# Fitting a nanobody to ribosomal protein bS16

The surface covered by this nanobody combines a hydrophobic patch of strand and loop residues, several basic side chains and a short stretch of helix. It belongs to bS16, a small ribosomal subunit protein from Mycoplasmatota.

Target sequence: MVKLRLKRIGKKQAPFYRIVVADSRVNRNGQYIELVGTFNPLKDEVKIDNELTLKWLNNGAQPTDTVRSLLSKQGILKALHESKFSKNTQTENKKPVSKKTTKKSKDN

Starting nanobody: QLQLVESGGGLVQAGGSMRLSCAASRNIDDLLMGWHRQAPGKQRELVAKIFDDATYYADSVKGRFTISRDNTKNTVYLQMNSLKVEDTAVYYCAAKDLEDDDSYWGQGTQVTVSS

Computed backbone of the complex, before any changes:
Amino acid sequence: MVKLRLKRIGKKQAPFYRIVVADSRVNRNGQYIELVGTFNPLKDEVKIDNELTLKWLNNGAQPTDTVRSLLSKQGILKALHESKFSKNTQTENKKPVSKKTTKKSKDN
Amino acid sequence: QLQLVESGGGLVQAGGSMRLSCAASRNIDDLLMGWHRQAPGKQRELVAKIFDDATYYADSVKGRFTISRDNTKNTVYLQMNSLKVEDTAVYYCAAKDLEDDDSYWGQGTQVTVSS
Repeated sequence: MVKLRLKRIGKKQAPFYRIVVADSRVNRNGQYIELVGTFNPLKDEVKIDNELTLKWLNNGAQPTDTVRSLLSKQGILKALHESKFSKNTQTENKKPVSKKTTKKSKDN
Repeated sequence: QLQLVESGGGLVQAGGSMRLSCAASRNIDDLLMGWHRQAPGKQRELVAKIFDDATYYADSVKGRFTISRDNTKNTVYLQMNSLKVEDTAVYYCAAKDLEDDDSYWGQGTQVTVSS
């Protein structure tokens, strides 16, 4: 399981938190996979890489409740929803099936 | 698990001073600590926050209130000076662990500023 979560940075550094992609099994002090932004909780200021964050969200990364709230305020969850509708241009309106094998055009 | 207990509230005349305390049941070094208040008929509003040594104040209290902490006592303070009737509210201590996504609130302490 991959999460988007806040990671505290050292004292006296600004911003105070990094927004990171990390494996849910890794300790809060452990290594993270990727940095996607920063958050200053004193001023409620967020800086985030929208494209990189959307990439991880589309790949199933789960934000914590605090990070989800930040993403919502930045409009990223709206952009994720719109990205899914834009990519729904396939001609088939049938519901996708599990495809362990490559189906050639047709089935059932 | 974190318990927060506020103290120091009461009645004070306008122009006076009061100090609120918030005792935590465990270490607060890595927590975002803060004070909020709720006046009758209003929504709860942020008053001040502290994280490490960095502080933030709402515009309505800037210059009059000072937030501080003593990590050896796991306690956060709010020094309130030049009090106004508009400062009358229930004051709540809050703690947030942003990494674990945990939030904690005290029960609140009444501050009443009389003219």

Every structure and binding change here is computed, and none has been checked by measurement. Residues are numbered sequentially along each chain, without an antibody numbering scheme. Each mutant carries swaps in the binder and is compared with the template, the best design so far.

## Mutant 1

The swap is aspartate 101 to arginine. In CDR3, Asp101 hydrogen-bonds to the target helix at Asp65 and Thr66, despite sharing Asp65's charge. The model says this weakens the interface, so the template stays. Arginine cannot be placed reliably, but losing aspartate's backbone hydrogen bonds may outweigh any relief from repulsion.

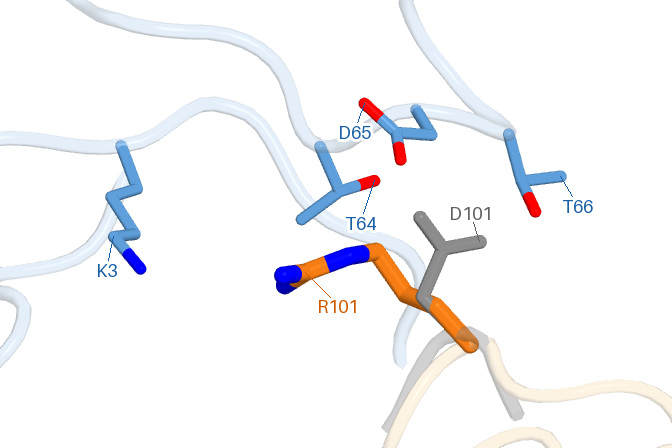
Aspartate 101 (gray) to arginine (orange), overlaid on the template's pose, with target Thr64, Asp65 and Thr66 in blue. The close-ups each come from a single predicted structure, whose polar contacts are dashed; the description keeps to bonds found in a majority of the models.

## Mutant 2

Phenylalanine 51 to leucine accompanies leucine 98 to phenylalanine. Phe51 touches target Arg8, Phe16, Tyr17 and Leu42, while Leu98 touches target Leu6, Tyr17 and Pro41. With both in place, the binder is predicted to far outbind the template, and replaces it.

Phe98 additionally reaches target Phe39 and Thr66. Leu51 lies against target Arg8, Pro15 and Leu42, and binder Asp53 gains a backbone hydrogen bond to target Lys12. Fuller packing and a resettled CDR2 may both contribute.

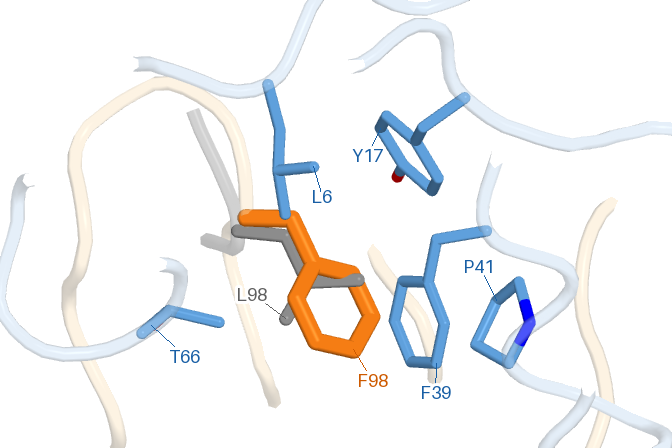
Leucine 98 to phenylalanine, among target Leu6, Tyr17, Phe39, Pro41 and Thr66.

## Mutant 3

Tyrosine 56 to arginine joins phenylalanine 98 to leucine. Tyr56 grazes target Leu42, and Phe98 covers the hydrophobic patch. When both are applied, predicted binding should stay about the same, and the template is kept. Leu98 gives up target Phe39 and Thr66, while Arg56 hydrogen-bonds to Leu42's backbone, so a gain may offset a loss.

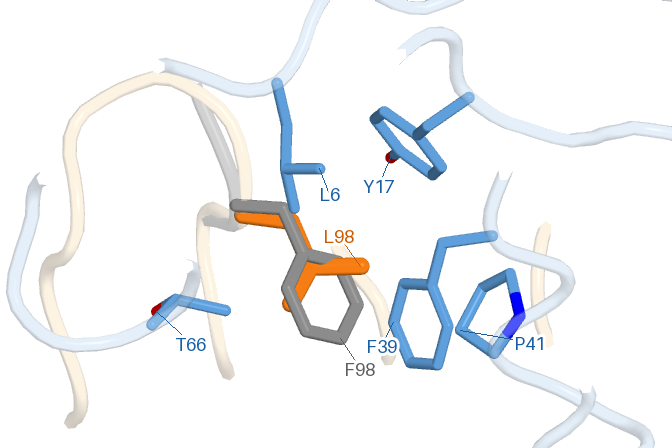
Phenylalanine 98 to leucine, beside target Leu6, Tyr17, Phe39 and Pro41.

## Mutant 4

Alanine 94 to serine comes with aspartate 101 to glutamine. Ala94 makes no lasting target contact, whereas Asp101 holds the helix backbone. Against the template, this mutant's computed binding is judged worse. Ser94 remains uninvolved and Gln101 only brushes target Thr66, making the lost helix bonds a likely, though unisolated, cause.

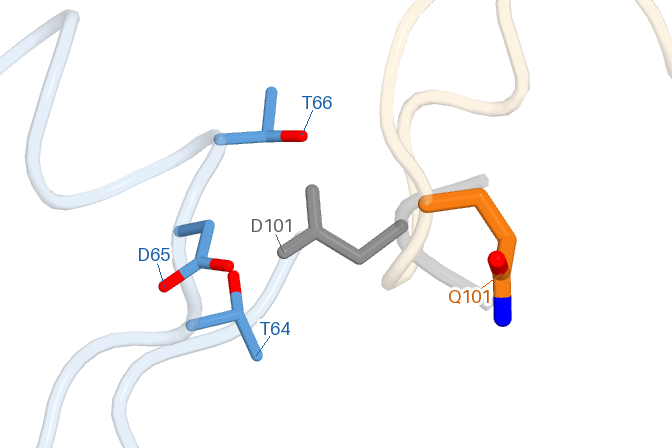
Aspartate 101 to glutamine, near target Thr64, Asp65 and Thr66.

## Mutant 5

Aspartate 101 to asparagine neutralizes the same helix-binding residue while preserving its size. The model predicts a weaker interface. Asn101 still hydrogen-bonds to target Thr66 but loses the backbone bonds to Asp65 and Thr66. Exposed amides at the start of a helix often favor a short carboxylate, which may explain the preference.

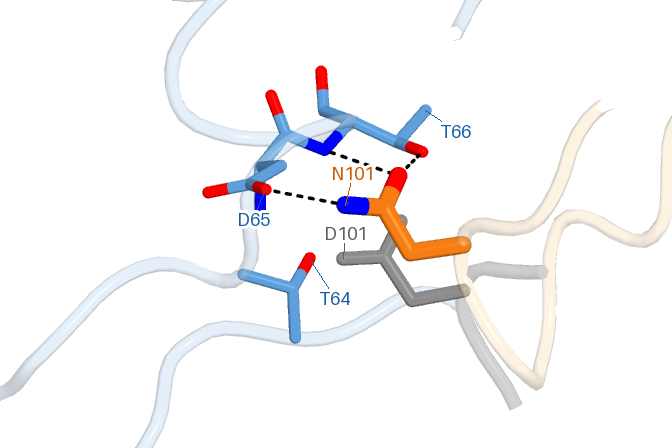
Aspartate 101 to asparagine, facing target Thr64, Asp65 and Thr66.

## Mutant 6

Leucine 51 to isoleucine is paired with phenylalanine 98 to threonine. Leu51 meets target Arg8, Pro15 and Leu42, and Phe98 spans the hydrophobic patch. With these swaps, the modelled binder appears to fall far short of the template. Thr98 reaches only target Leu6 and Tyr17. Ile51 shifts toward target Phe16 and Tyr17, and CDR2 releases target Lys12. Either change could be costly.

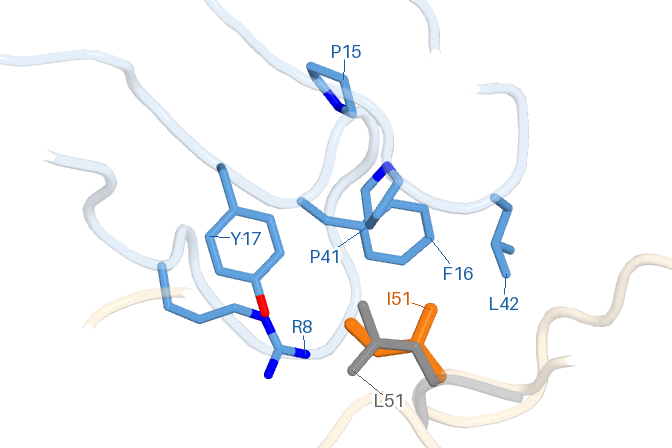
Leucine 51 to isoleucine, among target Arg8, Pro15, Phe16, Tyr17 and Leu42.

## Mutant 7

Aspartate 30 to lysine joins aspartate 101 to phenylalanine. Asp30, in CDR1, forms a salt bridge with target Arg8, while Asp101 bonds to the helix. When both are applied, predicted binding should weaken greatly. Lys30 scarcely meets Arg8, and Phe101 rests on the helix without hydrogen bonding. Both polar losses may matter.

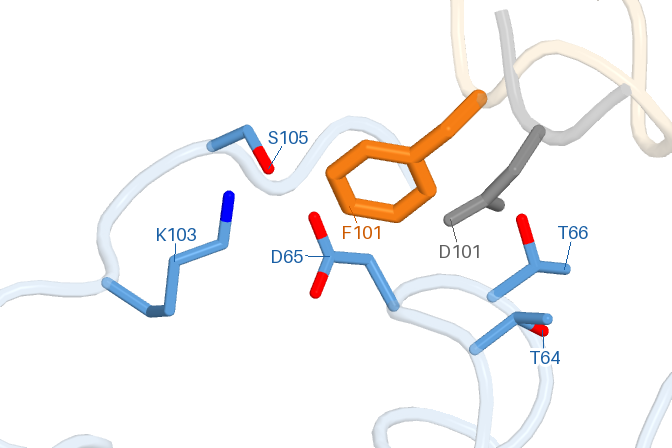
Aspartate 101 to phenylalanine, beside target Thr64, Asp65 and Thr66.

## Mutant 8

Aspartate 30 to glycine removes the side chain paired with target Arg8. This mutant's computed binding is judged better, and it becomes the template. Gly30 lightly touches target Arg8 and Tyr17, and binder Tyr56 settles against target Leu42. The salt bridge seems dispensable, although these contacts do not clearly explain the gain.

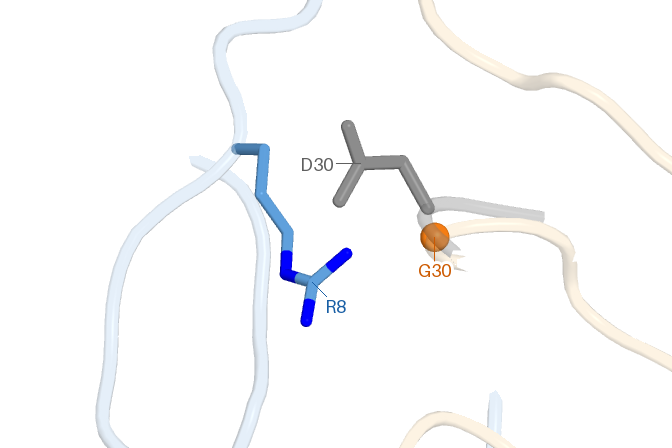
Aspartate 30 to glycine, near target Arg8.

## Mutant 9

Aspartate 53 to leucine accompanies tyrosine 56 to lysine. Asp53 lies against target Lys12 and Gln13, and Tyr56 against target Leu42. The model says the pair strengthens the interface, and both swaps enter the template.

Leu53 keeps its neighbors and the backbone bond to Lys12, while Lys56 only grazes Leu42. Binder Leu51 and Ala54 gain contact with target Tyr17 and Leu42, respectively, suggesting a snugger CDR2.

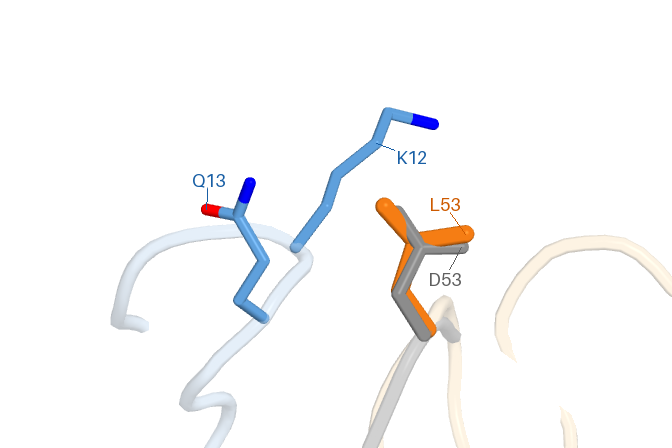
Aspartate 53 to leucine, beside target Lys12 and Gln13.

## Mutant 10

The swap is aspartate 52 to leucine. Asp52 forms a salt bridge with target Arg8 and touches target Lys12 and Pro15. With leucine in place, the binder is predicted to underperform the template. Leu52 touches all three, so the missing charge pairing probably explains the loss.

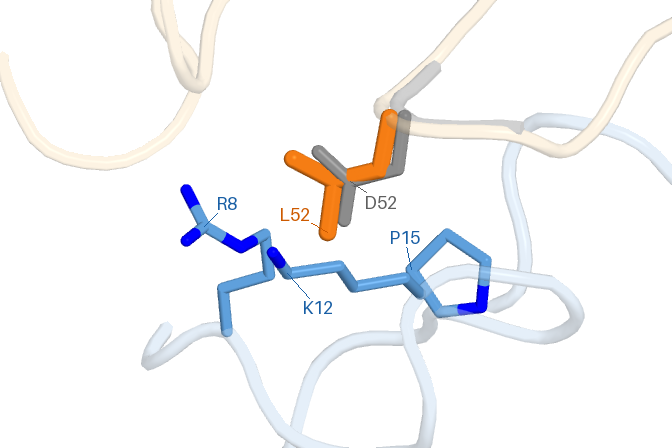
Aspartate 52 to leucine, among target Arg8, Lys12 and Pro15.

## Mutant 11

Lysine 49 to tryptophan joins phenylalanine 98 to serine. Lys49 pairs with target Asp44 and bonds to the backbone of target Pro41, while Phe98 covers the hydrophobic patch. When both are applied, predicted binding should weaken sharply. The model cannot place either new residue reliably, and the polar and aromatic losses cannot be separated.

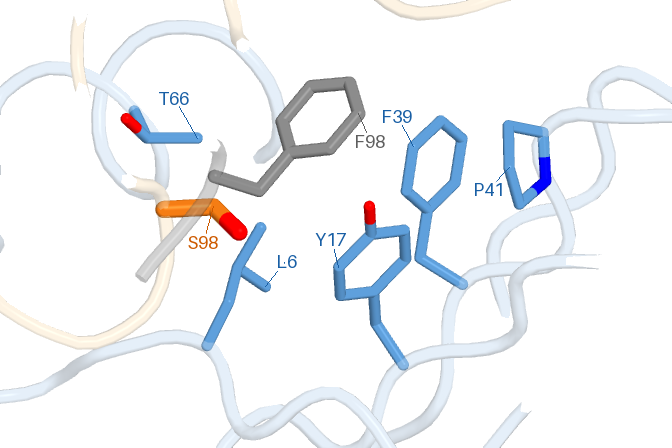
Phenylalanine 98 to serine, with target Leu6, Tyr17, Phe39 and Pro41.

## Mutant 12

Glutamate 99 to isoleucine replaces a residue that pairs with target Arg28 and bonds to the backbone of target Arg8. Computed binding is judged about equivalent, and the template stays. Ile99 rests against target Leu6, Tyr17 and Arg28, so nonpolar contact may compensate for the lost polar bonds.

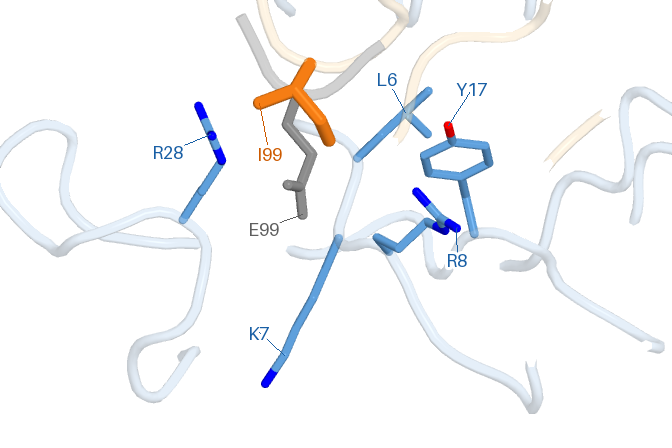
Glutamate 99 to isoleucine, among target Leu6, Arg8, Tyr17 and Arg28.

## Mutant 13

Aspartate 97 to glutamine comes with aspartate 101 to threonine. Asp97 skims target Arg28, and Asp101 bonds to the helix. The model says the pair greatly weakens the interface. Gln97 finds no stable partner, and Thr101 merely touches target Asp65. Lost helix bonds probably contribute, as may binder Glu99's lost bond to target Arg8.

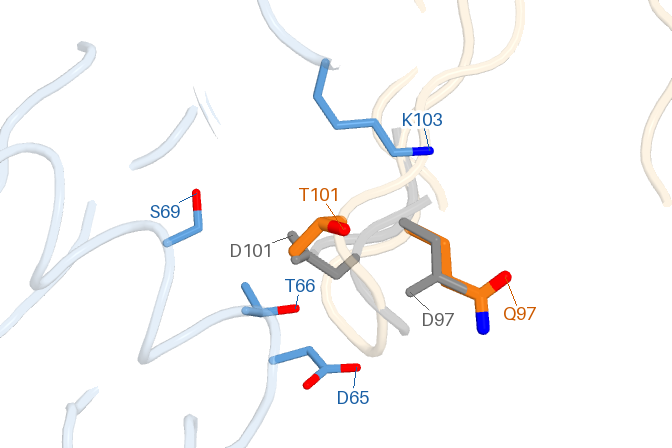
Aspartate 101 to threonine and aspartate 97 to glutamine, with the template overlaid on the new pose near target Asp65 and Thr66.

## Mutant 14

Leucine 53 to glycine removes the side chain lying against target Lys12 and Gln13. With glycine in place, the modelled binder appears to trail the template. The backbone bond to Lys12 survives but the packing disappears, suggesting that the side chain supplies useful contact or steadies the loop.

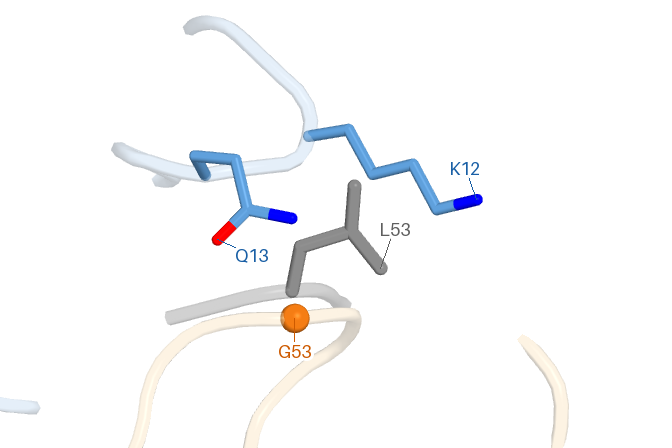
Leucine 53 to glycine, beside target Lys12 and Gln13.

## Mutant 15

Aspartate 52 to glutamate joins aspartate 100 to arginine. These aspartates pair with target Arg8 and Arg28, respectively. When both are applied, predicted binding should persist roughly unchanged, so the template is retained. Glu52 preserves its salt bridge, while Arg100 meets Arg28 despite their like charges. A new bridge from binder Lys56 to target Asp44 may compensate.

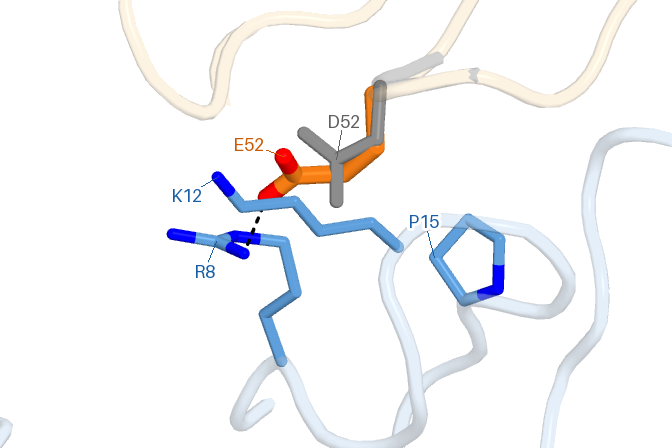
Aspartate 52 to glutamate, among target Arg8, Lys12 and Pro15.

## Mutant 16

Aspartate 97 to glutamate lengthens a side chain in marginal contact with target Arg28. Against the template, computed binding is judged worse. Glu97 has no persistent target partner, and so small a contact change leaves the result unexplained.

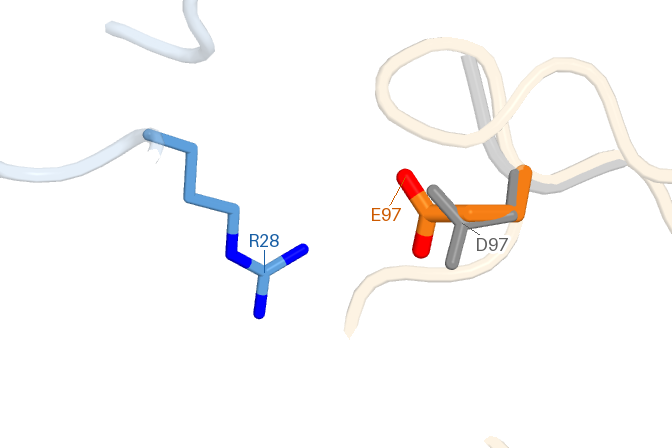
Aspartate 97 to glutamate, near target Arg28.

## Mutant 17

Leucine 51 to glutamine accompanies phenylalanine 98 to leucine. Leu51 touches target Pro15, Tyr17 and Leu42, and Phe98 fills the adjoining patch. The model predicts a much weaker interface. Gln51 hydrogen-bonds to Tyr17 but leaves Leu42, while Leu98 retains only target Tyr17 and Pro41. Thinner hydrophobic packing at both positions is a plausible cause.

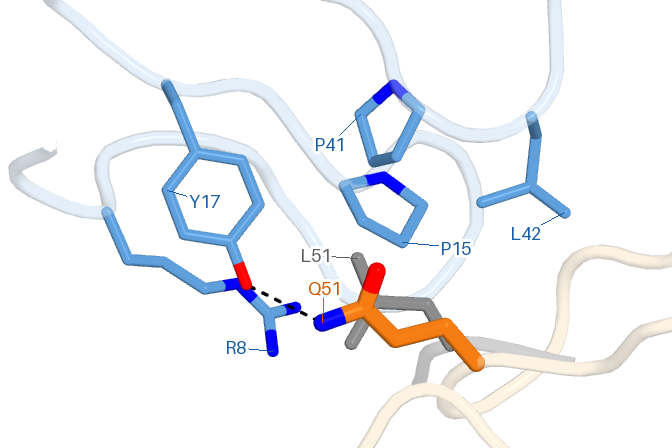
Leucine 51 to glutamine, among target Pro15, Tyr17 and Leu42.

## Mutant 18

Leucine 51 to phenylalanine restores the starting residue where leucine meets target Pro15, Tyr17 and Leu42. With this swap alone, the binder is predicted to fall far below the template. The ring's placement is uncertain, but it may be too bulky for the present CDR2 arrangement.

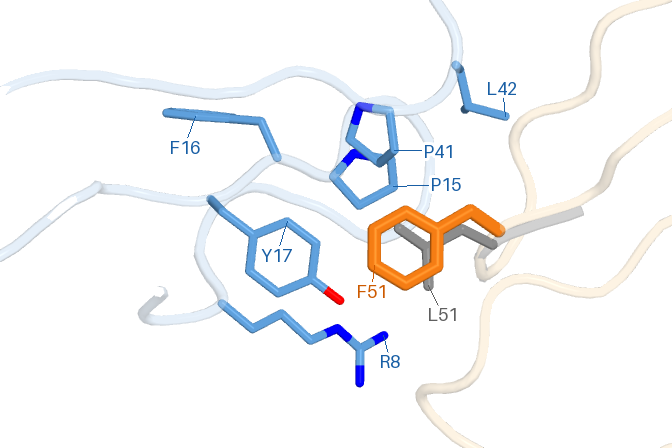
Leucine 51 to phenylalanine, with target Pro15, Phe16, Tyr17 and Leu42.

## What the target favors

The best design is mutant 9, with a confidently modelled interface and far better predicted binding than the start. It carries aspartate 30 to glycine, phenylalanine 51 to leucine, aspartate 53 to leucine, tyrosine 56 to lysine and leucine 98 to phenylalanine.

Final nanobody: QLQLVESGGGLVQAGGSMRLSCAASRNIDGLLMGWHRQAPGKQRELVAKILDLATKYADSVKGRFTISRDNTKNTVYLQMNSLKVEDTAVYYCAAKDFEDDDSYWGQGTQVTVSS

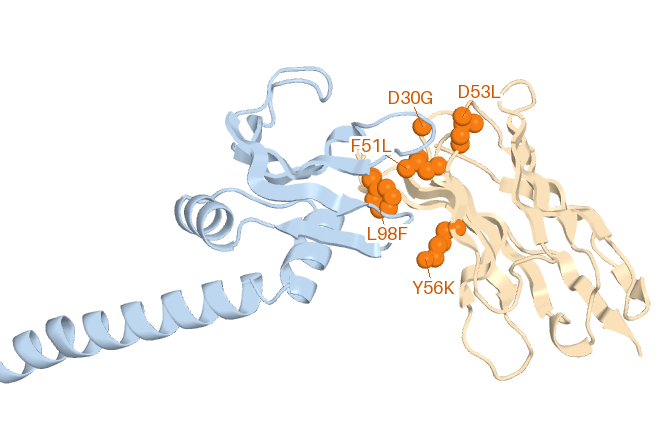
The final complex, with the target pale blue, the binder pale orange and side chains that differ from the start as orange spheres.

The predictions favor a hydrophobic center edged by polar anchors. In the binder, that means leucine at 51, a large nonpolar residue such as phenylalanine at 98, and a side chain at 53 that lies along target Lys12 and Gln13. They also favor an acid at 52 for target Arg8, aspartate at 101 for the helix backbone, and glycine over aspartate at 30. Binder Lys49 pairs with target Asp44, although its contribution is never isolated.

Binder positions 56, 99 and 100 appear more tolerant. The predictions discourage phenylalanine at 51, glutamate at 97 and, on paired swaps only, small polar residues at 98. Every mutant that replaces Asp101 fares worse in the model, so a nearby like charge is a poor reason to give up well-placed backbone hydrogen bonds.